The target is a methylated-DNA-[protein]-cysteine S-methyltransferase DNA binding domain-containing protein from Nocardioidaceae.

Target sequence: MAADPDPDTGPQGPVLDHTELVLRAVEGVPRGRVTTYGAIADLVGGGPRRVARVLSRDGAGVCWWRCVRADGTLPPHLHEEALAAYVAEGTPLRPRRRDGGRPVDMAVAFWAHGPDGTDGTDGTDGTDGD

Starting nanobody, numbered sequentially along the chain: EVQLVESGGGLVQPGRSLTLSCAASGFAVILYMTGWYRQAPGKQRELVAAIVSRSLIYADSVKGRFTISRDNAKNSIYLQMNSLRPEDTALYYCARRVGLGASPDEYVWGQGTQVTVSS

The predicted pose of the binder on its target:
């Protein structure tokens, strides 16, 4: 648990809302794949807890189950709906734990946003090494 | 103000079909996770099916039998329930998520429509 104050507190001009940046990044995660709160935070700033708060408040209209903790889990009150989404999307899962949750298999399902980071759809340019 | 009005419940025999409708006002269904939940007597409410963004999600117990759909022009969602079983007996609610927190206020609920599947 880390405090992450924003040292530059004076935005100027037309600034994309941090909330909008988070939501756009989550929308870019492909079906059957996931990213992490930390990976989004690395892309858009603000630390992983702030990203989680944005999703908690404003994430009901995006594919929120595709953004998880580093260990592949979500808070327990989301498990039922997330599991249904993962099964529908073919997201690789680990075995059900005794607490009822089925963590995402991060070794298989983790997806990284592209170098640009704003859409996530540009992150897989398909370089074959030819 | 946000409102959700369910209709279409009733008494049906096992193996038959029923269609539930939910008319939404005060918000656009395309913008929020909106879906169907059910509660049988003595049990907790459970997810049946939902639409969020372009994704359709279903509880495992209804997959293959129930279909959720959305009509953006009528600002409505529907649940087609085929091959009904007695265990589908429940009060069916239409709901929209407000957010993803743990608070009881994280949904707006309709009043529910009863589905009873019995011989």
């Amino acid at each position: 648990m880390a405090a992450d104050p924003d040292p530059d507190t004076g935005p100027q001009g037309p600034v994309l809302d941090h909330t909008e940046l988070v939501l756009r990044a989550v929308e870019g995660v492909p079906r059957g794949r996931v990213t992490t709160y930390g990976a989004i935070a690395d892309l858009v700033g603000g630390g992983p807890r702030r990203v989680a708060r944005v999703l908690s408040r404003d994430g009901a209209g995006v594919c929120w189950w595709r953004c998880v903790r580093a260990d592949g889990t979500l808070p327990p009150h989301l498990h039922e709906e997330a599991l249904a989404a993962y099964v529908a999307e073919g997201t690789p899962l680990r075995p059900r734990r005794r607490d009822g949750g089925r963590p995402v298999d991060m070794a298989v399902a983790f997806w990284a946003h592209g170098p640009d980071g704003t859409d996530g759809t540009d992150g897989t340019d398909g370089t074959d090494g030819d | 103000e946000v409102q959700l009005v369910e209709s279409g419940g009733g008494l049906v025999q096992p193996g038959r079909s029923l269609t539930l409708s939910c008319a939404a006002s005060g918000f656009a269904v395309i913008l929020y996770m909106t879906g169907w939940y059910r509660q049988a007597p003595g049990k907790q409410r459970e997810l049946v099916a939902a639409i969020v963004s372009r994704s359709l999600i279903y509880a495992d117990s209804v997959k293959g039998r129930f279909t959720i759909s959305r009509d953006n022009a009528k600002n409505s969602i529907y649940l087609q329930m085929n091959s009904l079983r007695p265990e589908d007996t429940a009060l069916y609610y239409c709901a929209r998520r407000v957010g993803l927190g743990a608070s009881p206020d994280e949904y707006v609920w309709g009043q529910g429509t009863q589905v009873t599947v019995s011989s």

Nothing here was measured: all structures and outcomes are computational predictions.

The first variant changes S to I at position 53, in the binder's CDR2, and is expected to be a weaker binder than the starting design. The serine only grazes target E27, G61 and C63, whereas the isoleucine rests against target V62. The added contact does not pay off, possibly because this edge of the interface suits a polar group better than a bulky hydrocarbon. The starting design remains the running best.

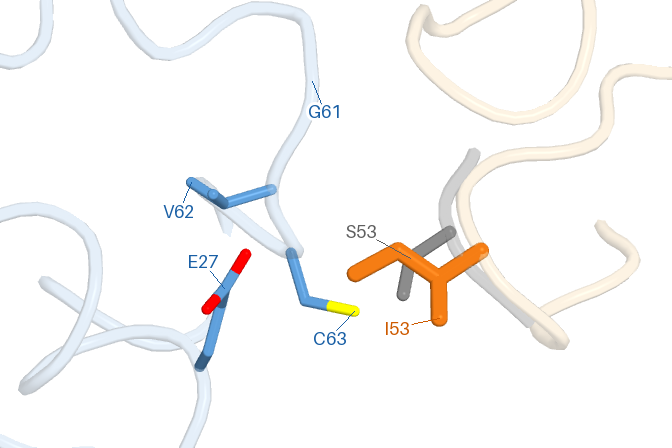
S to I at position 53 beside target E27, G61, V62 and C63, with the old side chain in gray, the new one in orange and target residues in blue. These views use one predicted model apiece and draw its polar contacts as dashes; the text counts only contacts that most of the models share.

Changing L to Y at position 100, in CDR3, is predicted to be severely damaging. The leucine nestles among target L55, S56, G59, A60, W64 and L78, while its backbone forms hydrogen bonds with the S56 backbone and with H77. With tyrosine, the binder cannot be placed reliably on the target. A long, rigid ring ending in a hydroxyl probably does not fit this largely nonpolar pocket, and the leucine stays.

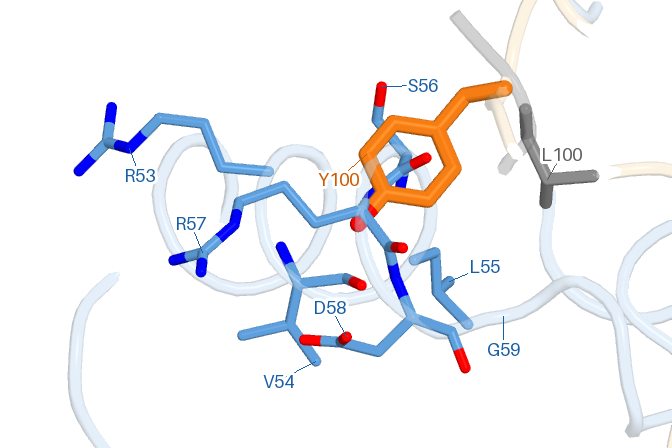
L to Y at position 100, laid onto the earlier design's pose, with target residues R53 through G59.

With G to N at position 99, also in CDR3, predicted affinity increases. The glycine makes only glancing contact with target S56, R57 and A60, while the asparagine supplies a side chain that lies against R57. A compact, neutral amide is a reasonable neighbor for arginine, and this contact may account for the gain. The variant becomes the running best, and N99 is carried forward.

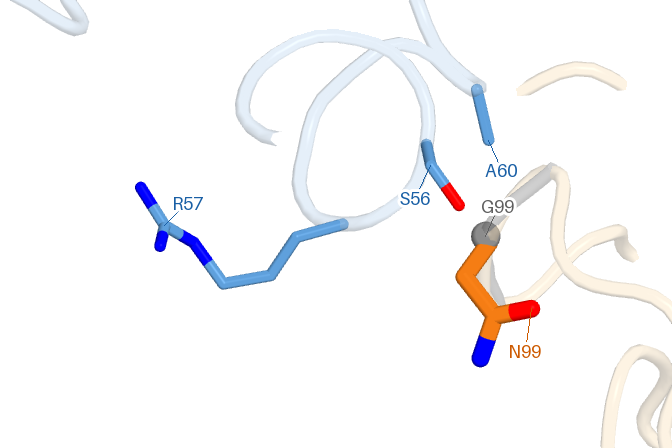
G to N at position 99, shown with target S56, R57 and A60.

A variant with M to W at position 33, in CDR1, comes out far behind the running best in the prediction. The methionine lies against target W64 and E81, and its backbone is hydrogen-bonded to that of target A60. The tryptophan variant yields no dependable model of the complex. A likely reason is that a flexible methionine can follow the surface here and a broad indole cannot.

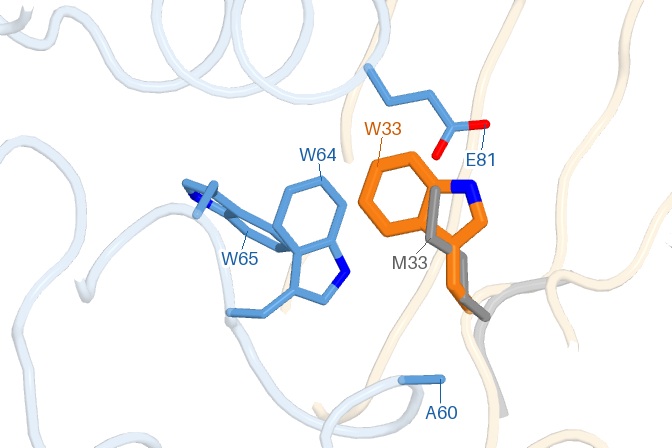
M to W at position 33, with target A60, W64, W65 and E81.

Elsewhere in CDR1, I to S at position 30 is expected to give a much weaker binder. The isoleucine has no consistent contact with the target, yet with serine the prediction no longer settles on a binding arrangement. The contacts do not explain this. Isoleucine may support the loop through nonpolar packing within the nanobody, which a small polar residue would not supply, and I30 is kept.

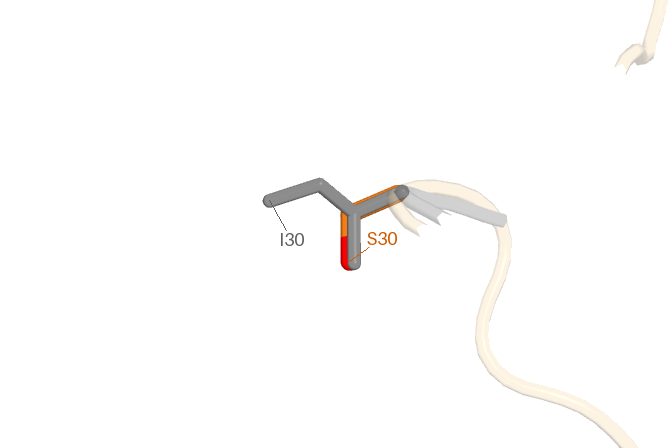
I to S at position 30, laid onto the earlier design's pose, with no target residue near enough to be drawn.

The substitution of D to P at position 105, in CDR3, is predicted to be highly damaging. The aspartate holds no lasting contact with the target, and the proline variant has no trustworthy docked structure, so any explanation is indirect. Proline restricts the backbone and removes an amide hydrogen, which could distort the loop that presents binder L100. The running best retains D105.

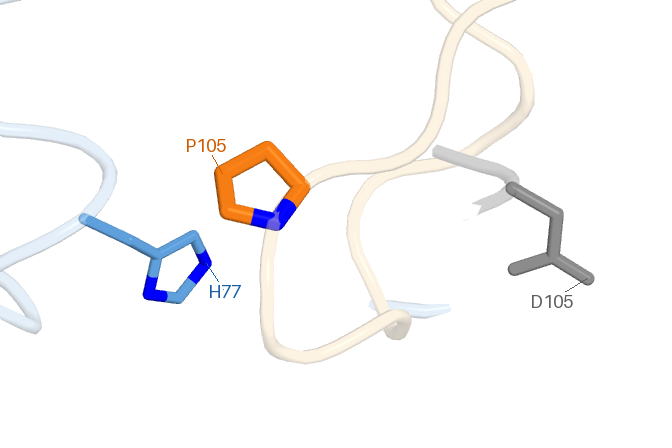
D to P at position 105, overlaid on the earlier design's pose, with target H77.

With E to S at position 106, the adjacent CDR3 residue, predicted affinity increases sharply. The glutamate only brushes target H77, and the serine has no persistent target contact. The hydrogen bond from the backbone of binder G101 to H77 is also lost, so the contacts do not account for the gain. Removing a negative charge may ease the approach to a site that includes target E80 and E81, or serine may let the loop sit more comfortably. This variant, carrying N99 and S106, becomes the running best.

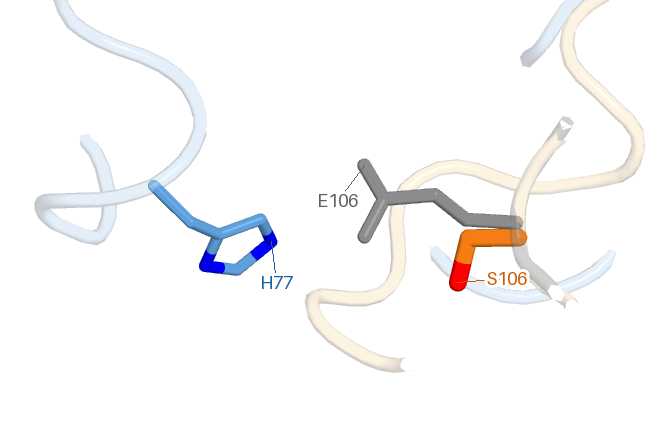
E to S at position 106, shown with target H77.

Changing M to H at position 33 leaves the variant far behind the new running best in the prediction. Histidine touches target A60 and W64, but lacks the methionine's backbone hydrogen bond to A60 and its contact with E81. Elsewhere, binder R97 gains a contact with target A60, and binder V52 loses one with target G61. The loss of a backbone bond after a side-chain change suggests that the shorter, more polar ring shifts how CDR1 sits. M33 stays.

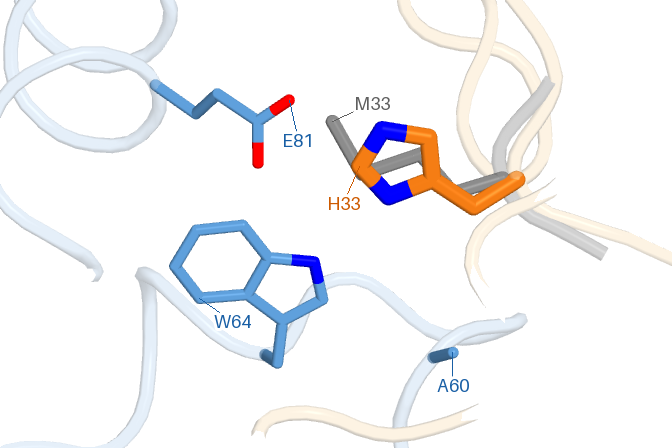
M to H at position 33, with target A60, W64 and E81.

In CDR2, S to T at position 53 is predicted to be tolerated, with no clear gain or loss. Threonine skims target G61, V62 and C63, much as serine skims E27, G61 and C63, and binder V52 loses its contact with G61. There appears to be room for an extra methyl group when the hydroxyl is retained. The substitution is not carried forward.

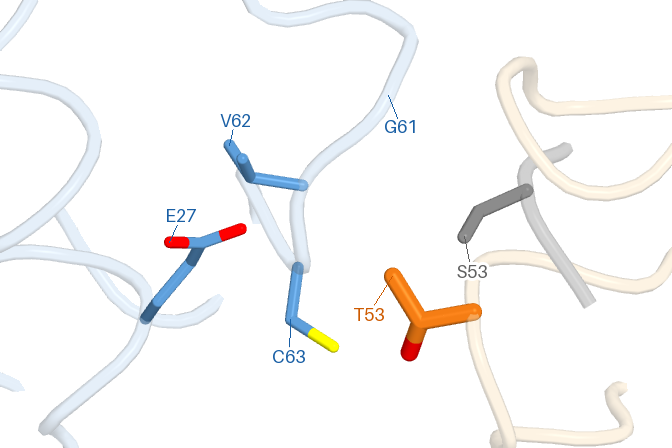
S to T at position 53, near target E27, G61, V62 and C63.

For N to Y at position 99, predicted affinity decreases. Both side chains lean on target R57, so the contacts alone do not separate them. Aromatic rings often pair well with arginine, but here the larger residue gains no new partner and may be harder to accommodate than the amide. The running best keeps its asparagine.

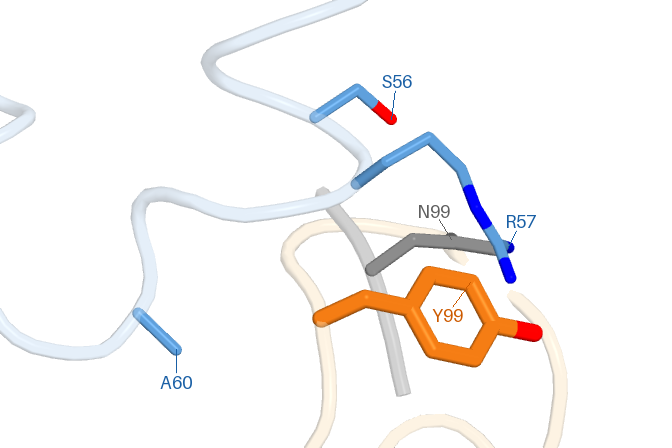
N to Y at position 99, with target S56, R57 and A60.

The variant with M to F at position 33 is expected to be a weaker binder. Phenylalanine preserves the backbone hydrogen bond to target A60 and the contacts with W64 and E81, and it also reaches W65. However, binder L100 loses its contact with A60, hinting that the ring disturbs the neighboring pocket. The penalty is smaller than with tryptophan or histidine, but every ring tried trails methionine, which suggests a need for a slim, flexible, nonpolar chain.

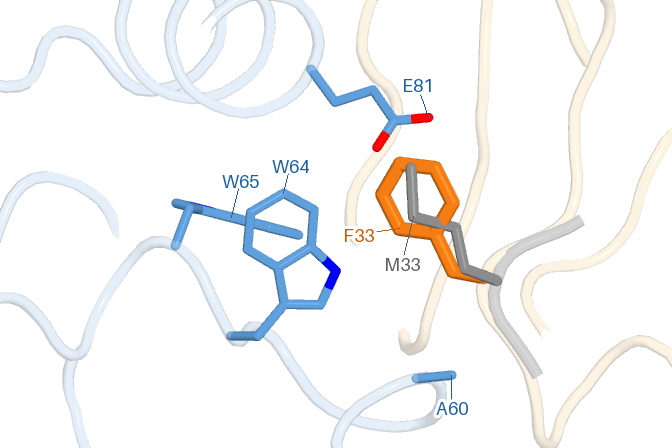
M to F at position 33, beside target A60, W64, W65 and E81.

Changing L to F at position 31, in CDR1, leaves predicted affinity essentially unchanged. Leucine and phenylalanine each make only marginal contact with target G61. The side chain seems to lie mostly outside the interface, where a larger ring has little to gain or disrupt. The running best continues with L31.

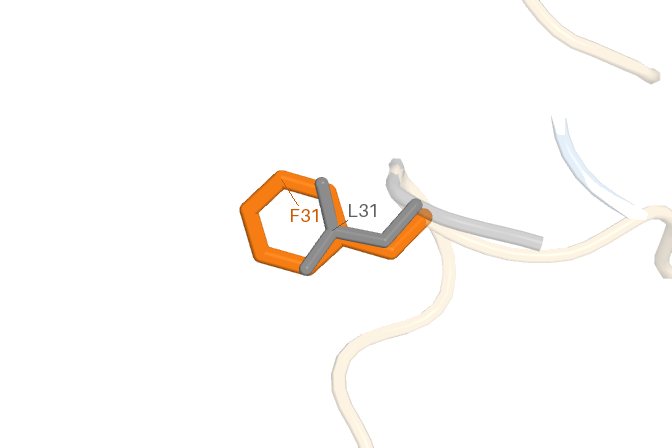
L to F at position 31, with no target residue close enough to be drawn.

In CDR3, V to Y at position 98 is predicted to be strongly damaging. The valine has only a light touch on target R57 and A60, but with tyrosine no reliable complex emerges. Losing such faint contacts is unlikely to explain so large an effect. The ring may instead crowd the target surface or displace the stretch of loop that carries binder R97 and L100. V98 is retained.

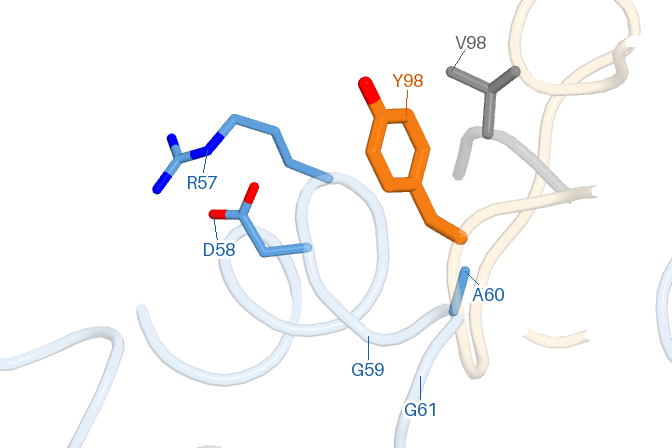
V to Y at position 98, laid onto the earlier design's pose, with target residues R57 through G61.

With L to I at position 100, the variant comes out far behind in the prediction. Leucine fills the pocket lined by target L55, W64 and L78, whereas its isomer leaves the binder's placement uncertain. The two have the same size and similar hydrophobicity, so shape is the likely cause. Isoleucine branches next to the backbone, which could spoil both the fit and the backbone hydrogen bonds to target S56 and H77.

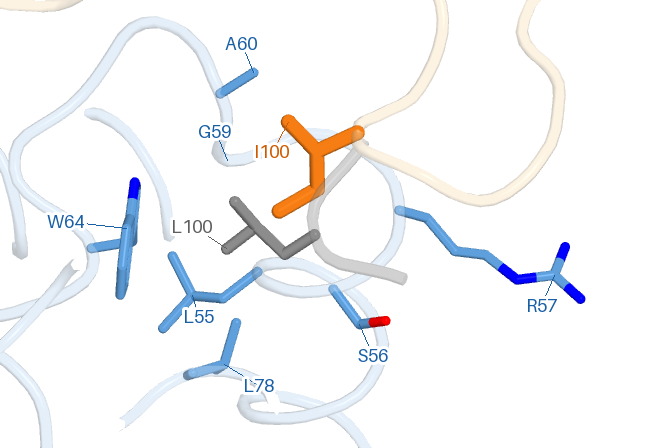
L to I at position 100, among target L55, S56, R57, G59, A60, W64 and L78.

The substitution of S to N at position 53 comes out about level with the running best in the prediction and is not adopted. Asparagine keeps the serine's faint contacts with target G61 and C63 but not E27, and binder V52 again loses its contact with G61. Serine, threonine and asparagine fare alike while isoleucine trails, consistent with a peripheral position that prefers modest polar side chains.

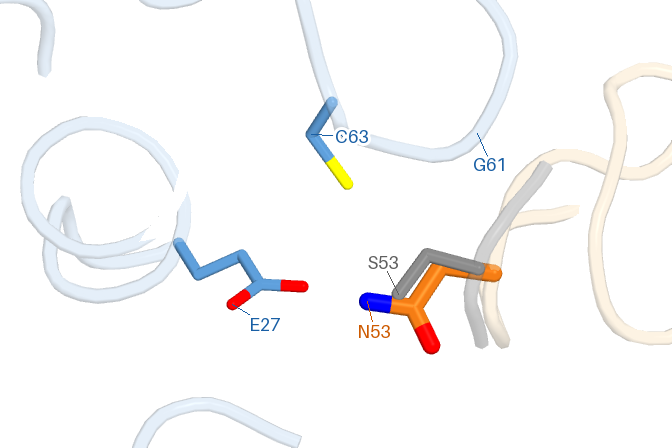
S to N at position 53, with target E27, G61 and C63.

For L to V at position 100, predicted affinity decreases steeply. No credible bound arrangement is found to compare with the leucine's. Valine is nonpolar, but it is shorter and branches at the same point as isoleucine, so it probably cannot reach as far toward target W64 and L78. The running best is unchanged.

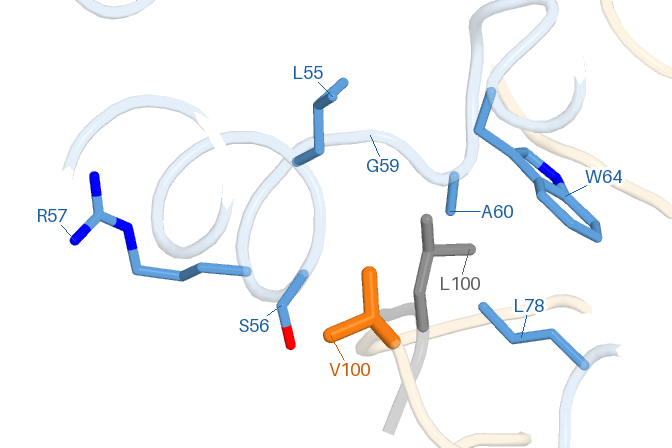
L to V at position 100, overlaid on the earlier design's pose, with target residues including L55, S56, W64 and L78.

A variant with L to Q at position 100 is expected to be a far weaker binder. Its position on the target is too uncertain to show whether any of the leucine's contacts survive. Glutamine has enough reach and no branch beside the backbone, but it would bring a polar amide among target L55, W64 and L78, probably without making up for the water it sheds. Together, the substitutions here suggest that the pocket selects for both leucine's shape and its nonpolar character.

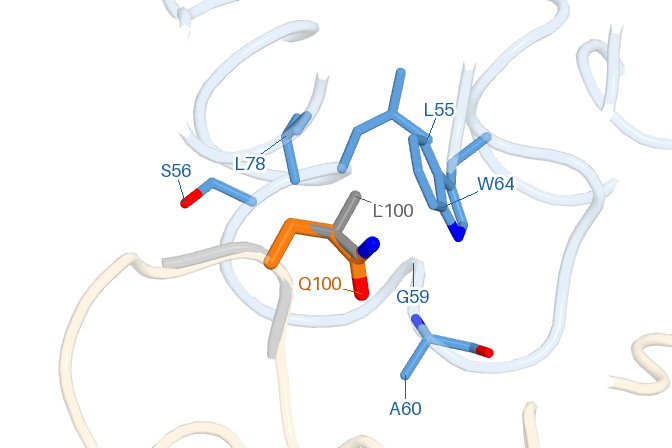
L to Q at position 100, among target L55, S56, G59, A60, W64 and L78.

The best design overall combines G to N at position 99 with E to S at position 106. It is expected to be a much stronger binder than the starting design, and its interface is predicted with confidence.

Final sequence: EVQLVESGGGLVQPGRSLTLSCAASGFAVILYMTGWYRQAPGKQRELVAAIVSRSLIYADSVKGRFTISRDNAKNSIYLQMNSLRPEDTALYYCARRVNLGASPDSYVWGQGTQVTVSS

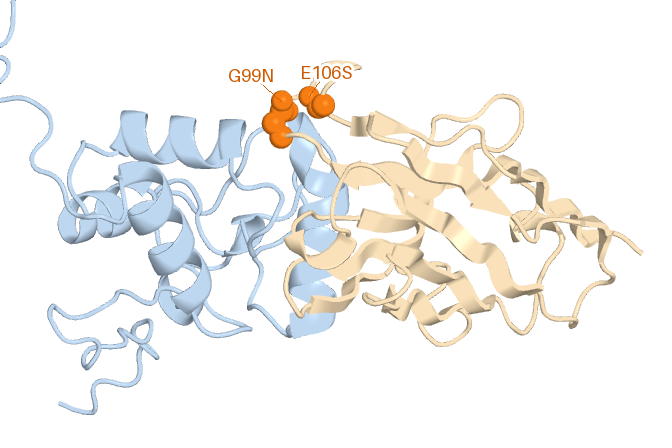
The whole final complex, with the target in pale blue, the binder in pale orange and the side chains that differ from the start as orange spheres.

For this target, the predictions favor a binder built around two closely fitted nonpolar side chains. Position 100 calls for leucine, seated among target L55, W64 and L78, with its backbone bonded to S56 and H77. Position 33 calls for methionine, lying against target W64 and E81, with its backbone bonded to A60. Around them, the predictions prefer modest, neutral polar residues: asparagine at 99 against target R57, serine rather than glutamate at 106, and serine, threonine or asparagine at 53.

The rest of the modelled interface is not varied here, so its preferences remain untested. Target E81 forms a salt bridge with binder R97 and hydrogen bonds with binder Y37 and Y107, while binder L47 lies against target E80 and E81. In CDR2, V52 and S55 meet target W65, S55 also bonds to target E89, and I57 covers target A84 and A85. Binder A102 rests on target H77, and binder E46 sits near target E80, a possible source of charge repulsion.

The predictions argue against rings at 33, even conservative replacements of L100, tyrosine at 98 or 99, and isoleucine at 53. They also disfavor serine at 30 and proline at 105, so a residue with little target contact should not be assumed free to change.